# Tuning a nanobody against a PBCV-specific basic adaptor domain

Our target is a PBCV-specific basic adaptor domain-containing protein, possibly just one domain of it. The site combines strands bearing aromatic and aliphatic side chains with loops rich in lysine.

Target sequence: MGQRIGKEKIDREEGYLYFVGKDGYVWAAPMKHKTGGRKKKVGNEKIMKERGYMYYLDKGGYVAKAKMKNA

Starting nanobody: EVQLVESGGGLVQAGGSLRLSCAASGFTLIGYRVDWYRQAPGKQRVVVASIISFGQTLYSNSVKGRFTISRDNAKNTVYLQMNSLKPEDTAVYYCAAYEIYDPTDDGVEYWGQGTQVTVSS

Structure prediction before any mutation:
Amino acid sequence: MGQRIGKEKIDREEGYLYFVGKDGYVWAAPMKHKTGGRKKKVGNEKIMKERGYMYYLDKGGYVAKAKMKNA
Amino acid sequence: EVQLVESGGGLVQAGGSLRLSCAASGFTLIGYRVDWYRQAPGKQRVVVASIISFGQTLYSNSVKGRFTISRDNAKNTVYLQMNSLKPEDTAVYYCAAYEIYDPTDDGVEYWGQGTQVTVSS
């Protein structure tokens, strides 16, 4: 569905969800309410986000983008 | 205005199944993390499952393999399919939605009202 655009491979760690932050880097977030569990930056590649796209970490561990659907 | 509404709770015998729904109105769940929490009598509210866009999910160890969280963007709804239910799954189940993309803050938080699940032995 999306187009891979990232060049950095991020290896997923069990117990975390991965997202591309507003700062353009990949972050990992744990389940809520875990003591000692905080969001952590895991990527060194900065993605320049474009309006109209959603950005995500694909199953291979690379950043991809997909066009936002219009109703 | 902005709401999350849970449904699908009830009384079920051990080994049975239920499917909970969390429907959003007033905003779209695209771009939101959705968590299912549960709170058993006298216990703290705990997260049991999480889902974000593009299909990433997490489960607590207590429900892994028995519960499945899913989303239907066309219906603006997240589901929790609960199989092989046990008496210890008895709780009020809540859905919650958060914007995840701010690494310095959790974003806006919305809660549903809760739906009771009771599993008899």
């Amino acid at each position: 569905m999306g187009q891979r655009i990232g060049k950095e491979k991020i290896d997923r760690e069990e117990g975390y969800l991965y997202f591309v932050g507003k700062d353009g880097y990949v972050w990992a977030a744990p389940m809520k309410h875990k003591t000692g569990g905080r969001k952590k930056k895991v990527g060194n590649e900065k993605i320049m986000k474009e309006r109209g796209y959603m950005y995500y970490l694909d199953k291979g561990g690379y950043v991809a983008k997909a066009k936002m659907k219009n109703a | 205005e902005v709401q999350l509404v849970e449904s699908g709770g009830g009384l079920v015998q051990a080994g049975g199944s239920l499917r909970l729904s969390c429907a959003a109105s007033g905003f779209t769940l695209i771009g939101y993390r959705v968590d299912w929490y549960r709170q058993a009598p006298g216990k703290q509210r705990v997260v049991v499952a999480s889902i974000i866009s593009f299909g990433q999910t997490l489960y607590s160890n207590s429900v892994k393999g028995r519960f499945t969280i899913s989303r239907d963007n066309a219906k603006n709804t997240v589901y929790l399919q609960m199989n092989s239910l046990k008496p210890e799954d008895t709780a009020v189940y809540y859905c919650a939605a958060y914007e995840i993309y701010d690494p310095t803050d959790d974003g806006v938080e919305y809660w549903g009202q809760g739906t009771q699940v009771t599993v008899s032995s």

Numbering runs sequentially along each chain, with no antibody scheme. Every structure and binding outcome you will meet is computed, and none is measured. Each round mutates the best binder so far, which we call the working design.

## Round 1: Gly31→Leu

Relative to the starting design, Gly31→Leu is predicted to bind better, so we keep it. In CDR1, glycine only grazes the target's Met54, whereas leucine rests against it. The gain plausibly comes from burying more nonpolar surface.

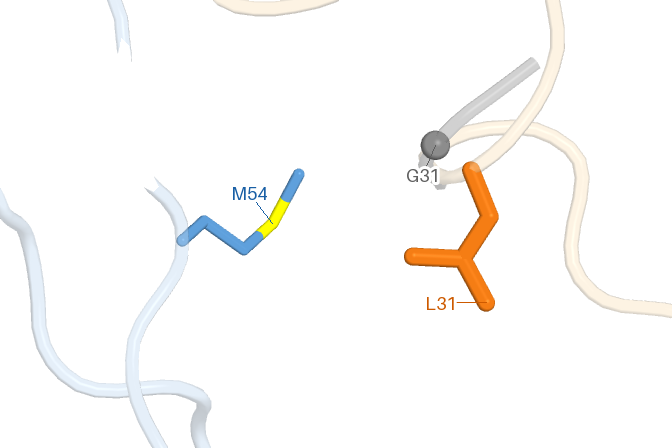
Gly31→Leu beside target Met54, with the old residue gray, the new one orange and the target blue. Only one of the repeated predictions is pictured each time, with dashes for its possible hydrogen bonds; the text goes by what most predictions agree on, which may be fewer bonds.

## Round 2: Asp35→Leu

With Asp35→Leu, the binder is expected to hold the target far less firmly. This CDR1 aspartate only brushes target Lys32, yet the leucine variant cannot be placed reliably. So faint a contact explains little, though charge near the lysine may matter. Aspartate stays.

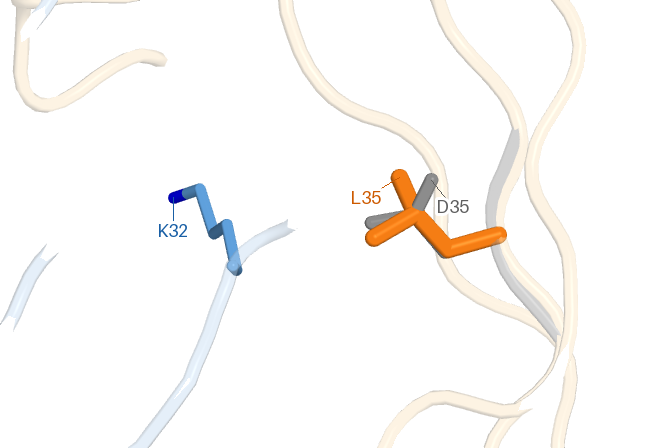
Asp35→Leu, laid onto the earlier pose, near target Lys32.

## Round 3: Glu99→Asp

For the binder carrying Glu99→Asp, predicted association is on par with the working design. The CDR3 glutamate has no steady partner, while aspartate forms a salt bridge with target Lys22. Perhaps the cost of shedding water cancels the attraction. We keep glutamate.

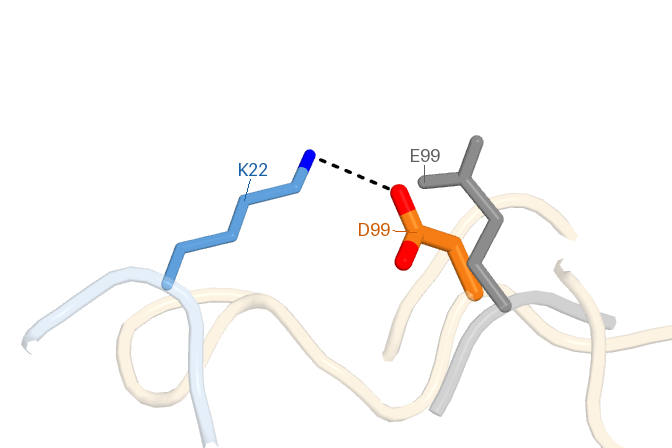
Glu99→Asp beside target Lys22.

## Round 4: Tyr101→Phe

Tyr101→Phe is modelled as roughly neutral for affinity. This CDR3 position keeps its backbone hydrogen bond with target Lys22 but stops packing against target Phe19. Elsewhere, binder Val47 reaches target Lys32, and binder Asp106 pairs with target Lys32 and Lys39, which may compensate. Tyrosine stays.

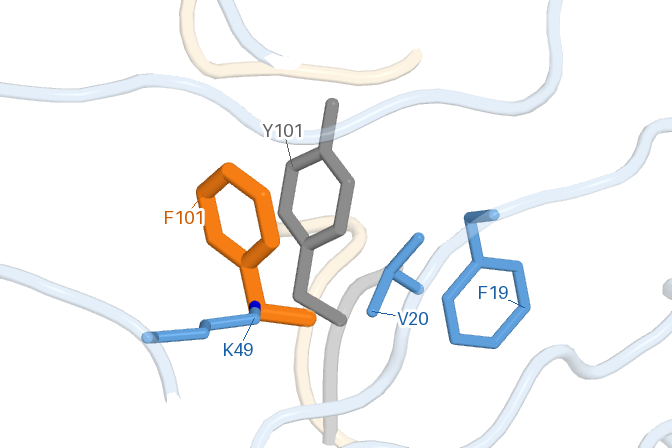
Tyr101→Phe with target Phe19, Val20 and Lys49.

## Round 5: Ile52→Gln

Relative to the working design, Ile52→Gln is predicted to bind far worse, and we drop it. In CDR2, isoleucine lies against target Leu17; with glutamine, no convincing complex emerges. A polar amide probably suits this greasy spot poorly.

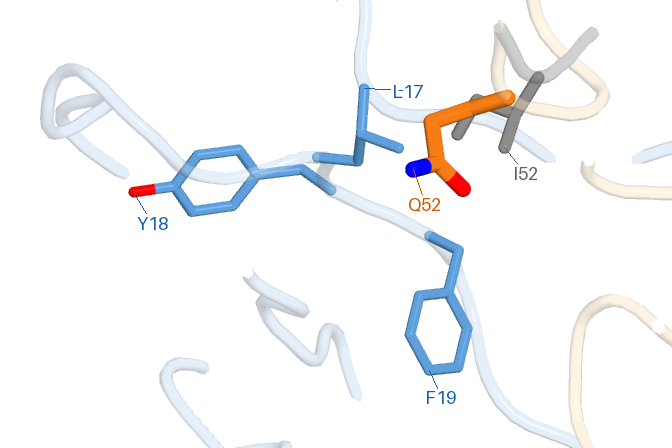
Ile52→Gln, laid onto the earlier pose, with target Leu17, Tyr18 and Phe19.

## Round 6: Tyr98→Asp

With Tyr98→Asp, the binder is expected to hold the target more firmly, and we carry it forward. The CDR3 tyrosine leans on target Lys32. Aspartate preserves that contact and adds a salt bridge, the likely source of the gain. Other contacts shift too: binder Arg33 trades target Leu17 for Lys32, and binder Glu99 pairs with target Lys22.

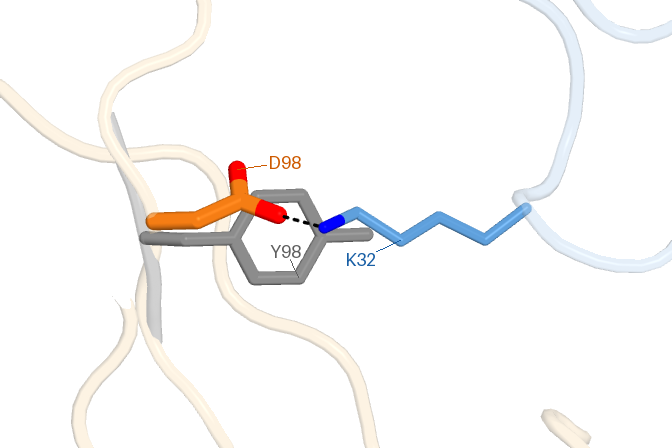
Tyr98→Asp beside target Lys32.

## Round 7: Ile100→Val

For the binder carrying Ile100→Val, computed association is less favorable than for the working design. Both side chains meet target Phe19 from CDR3, but the variant loses a backbone hydrogen bond to target Lys39. Valine is one carbon smaller and may cover the aromatic ring less well. Isoleucine stays.

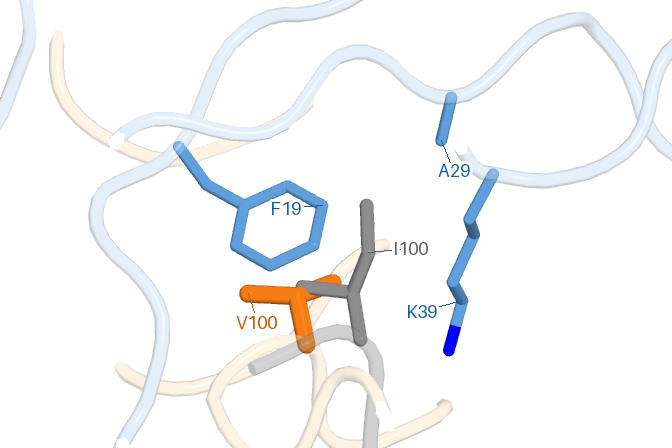
Ile100→Val with target Phe19, Ala29 and Lys39.

## Round 8: Asp98→Thr

Asp98→Thr reduces predicted affinity, so aspartate remains. Threonine offers target Lys32 a hydrogen bond in place of packing and a salt bridge. Although binder Asp35 now pairs with that lysine, binder Glu99 loses target Lys22. With both tyrosine and threonine trailing aspartate, we can infer that this position benefits from negative charge.

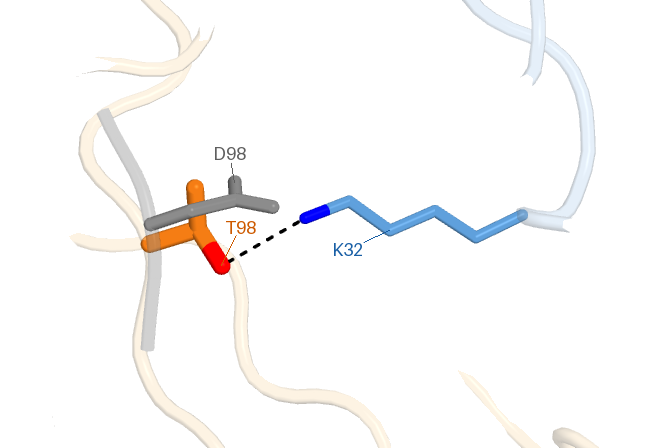
Asp98→Thr beside target Lys32.

## Round 9: Leu58→Trp

Compared with the working design, Leu58→Trp is predicted to bind far worse. This CDR2 leucine nestles among target Gly15, Tyr16, Leu17 and Met31, while the tryptophan variant finds no dependable binding arrangement. Its double ring is probably too bulky. We keep leucine.

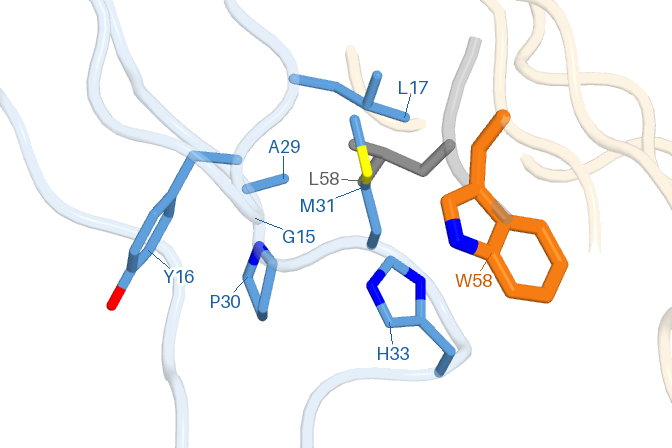
Leu58→Trp amid target residues including Gly15, Tyr16, Leu17 and Met31.

## Round 10: Ile30→Gly

With Ile30→Gly, the modelled grip on the target is much weaker. Isoleucine in CDR1 presses against target Met54, and glycine makes no lasting contact. Removing the side chain likely costs hydrophobic burial and may also loosen the loop. Isoleucine stays.

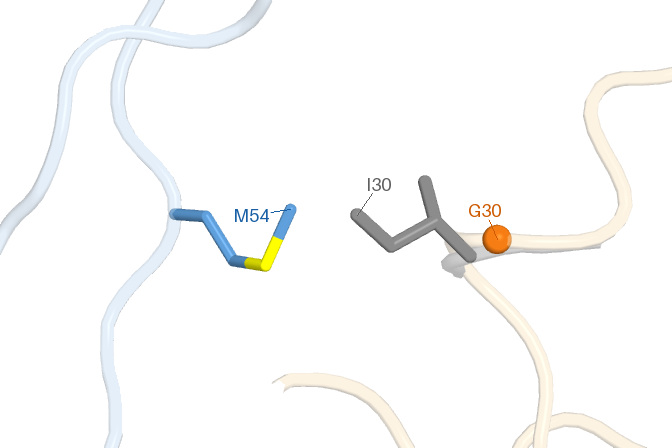
Ile30→Gly beside target Met54.

## Round 11: Ser53→Ile

For the binder carrying Ser53→Ile, predicted association is strongly disfavored relative to the working design. The CDR2 serine only skims target Met54, and with isoleucine the binder's placement becomes uncertain. The contacts leave this unexplained, though a branched side chain might crowd the loop. We retain serine.

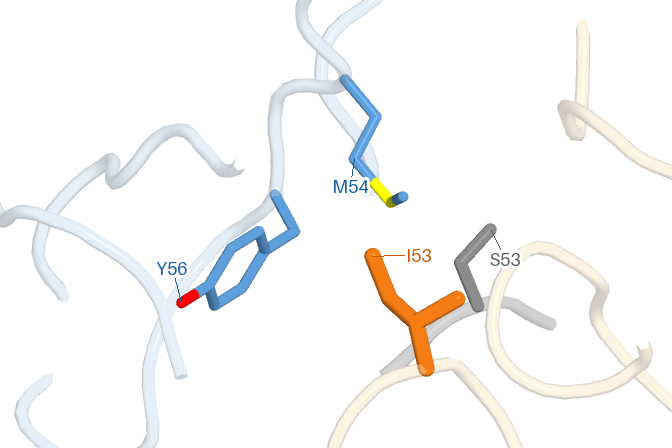
Ser53→Ile with target Met54 and Tyr56.

## Round 12: Arg33→Asp

Arg33→Asp sharply reduces computed affinity and is set aside. The CDR1 arginine donates a hydrogen bond to the backbone of target Pro30 and lies along target Lys32. You might expect an acid to suit that lysine, yet no reliable complex results. Aspartate presumably lacks the reach and the donor groups needed here.

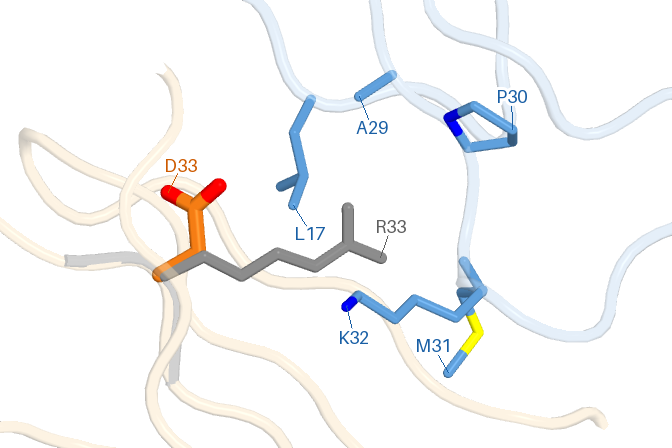
Arg33→Asp, laid onto the earlier pose, with target residues including Pro30 and Lys32.

## Round 13: Leu58→Ala

Relative to the working design, Leu58→Ala is expected to bind far worse. Alanine still touches target Leu17 and Met31 but gives up Gly15 and Tyr16, probably leaving the space underfilled. New contacts elsewhere, including a salt bridge from binder Lys64 to target Glu14, do not rescue it. Leucine stays.

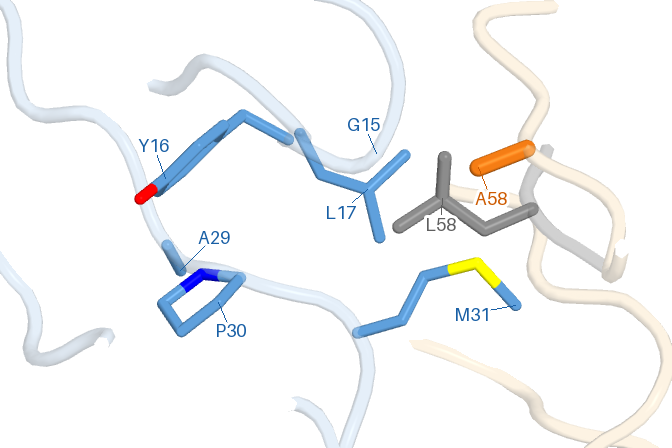
Leu58→Ala amid target residues including Gly15, Tyr16, Leu17 and Met31.

## Round 14: Ile52→Arg

With Ile52→Arg, the binder is predicted to hold on far less firmly. Where isoleucine meets target Leu17, arginine leaves the binder without a well-defined placement. Together with glutamine, this suggests a need for a compact nonpolar side chain. We keep isoleucine.

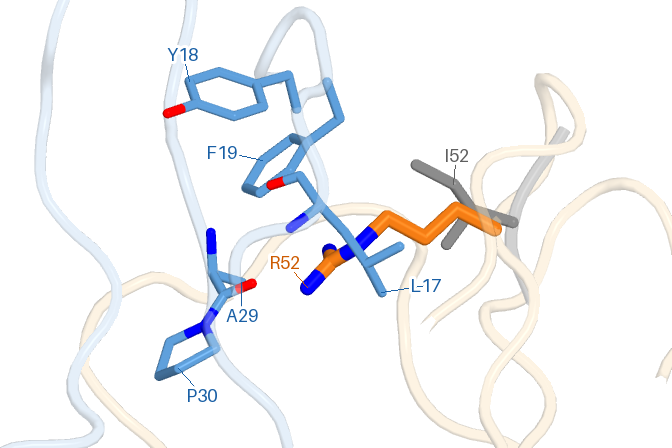
Ile52→Arg, laid onto the earlier pose, with target residues including Leu17, Tyr18 and Phe19.

## Round 15: Leu58→Asp

For the binder carrying Leu58→Asp, modelled association is heavily disfavored, and the working design stands. Leucine's fit around target Leu17 and Met31 gives way to an uncertain complex. Burying a charge among those nonpolar side chains is probably costly.

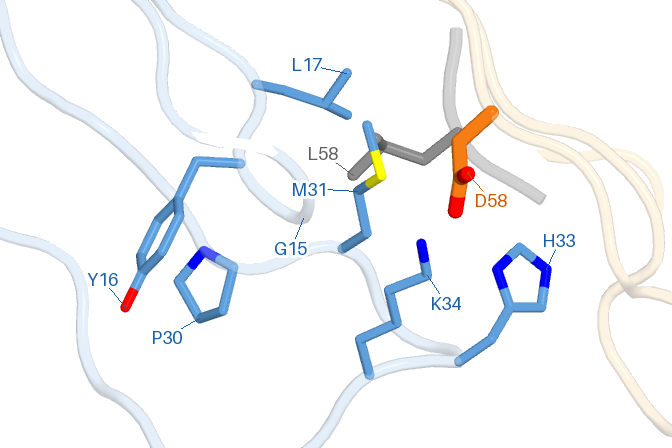
Leu58→Asp amid target residues including Gly15, Tyr16, Leu17 and Met31.

## Round 16: Pro103→Val

Pro103→Val enhances predicted affinity and joins the working design. In CDR3, proline sits against target Trp27; valine holds that contact and also reaches target Asp23. Broader packing or a freer backbone may explain the gain, which comes despite losing the salt bridge between binder Glu99 and target Lys22.

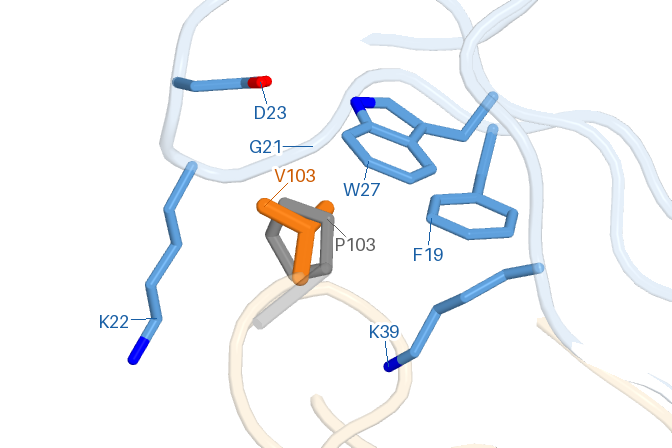
Pro103→Val with target residues including Lys22, Asp23 and Trp27.

## Round 17: Ile100→Val

Relative to the updated working design, Ile100→Val is again predicted to bind worse, so isoleucine stays. This time valine retains both the contact with target Phe19 and the backbone hydrogen bond to target Lys39. Losing that bond therefore cannot explain both results, and a looser fit of the smaller side chain is the likelier reason.

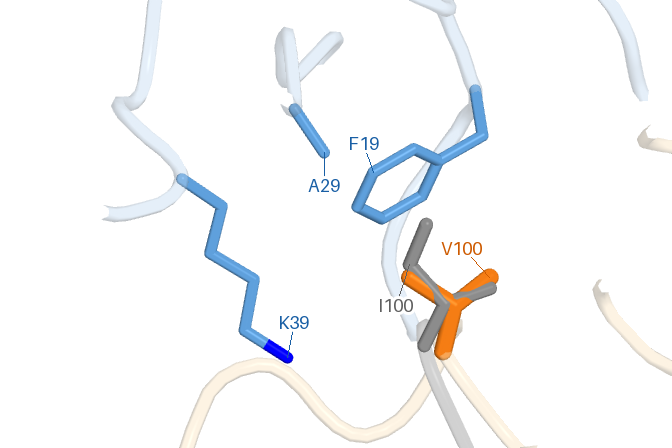
Ile100→Val with target Phe19, Ala29 and Lys39.

## Gly31→Leu/Tyr98→Asp/Pro103→Val

The best design overall carries these three mutations. It is predicted to bind far better than the start, with moderate confidence in its modelled interface.

Final nanobody: EVQLVESGGGLVQAGGSLRLSCAASGFTLILYRVDWYRQAPGKQRVVVASIISFGQTLYSNSVKGRFTISRDNAKNTVYLQMNSLKPEDTAVYYCAADEIYDVTDDGVEYWGQGTQVTVSS

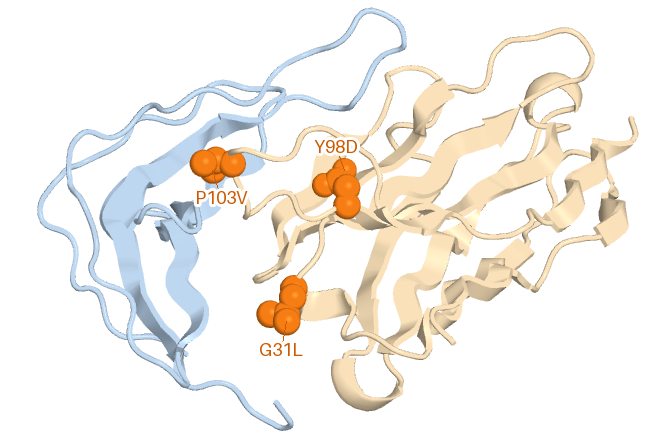
The whole final complex, with the target pale blue, the binder pale orange and the side chains of Gly31→Leu/Tyr98→Asp/Pro103→Val as orange spheres.

## What this target wants from a binder

So what should you take away? The predictions favor well-fitted nonpolar side chains over the target's strands. The binder's Ile30 and Leu31 cover target Met54, its Ile52 and Leu58 meet target Leu17, its Ile100 lies on target Phe19, and its Val103 spans target Asp23 and Trp27. Binder Phe54 and Gln56 also sit in the modelled interface, though no round tests them.

Around the target's lysines, the predictions favor charge in particular places. An aspartate at binder position 98 suits target Lys32, while Arg33 and Asp35 of the binder are best retained. An extra salt bridge alone, as at binder position 99, need not help.

The predictions also tell us what to avoid in the binder: polar or charged residues at 52, a much larger, much smaller or acidic residue at 58, added bulk at 53, charge reversal at 33, and trimming the isoleucines at 30 and 100.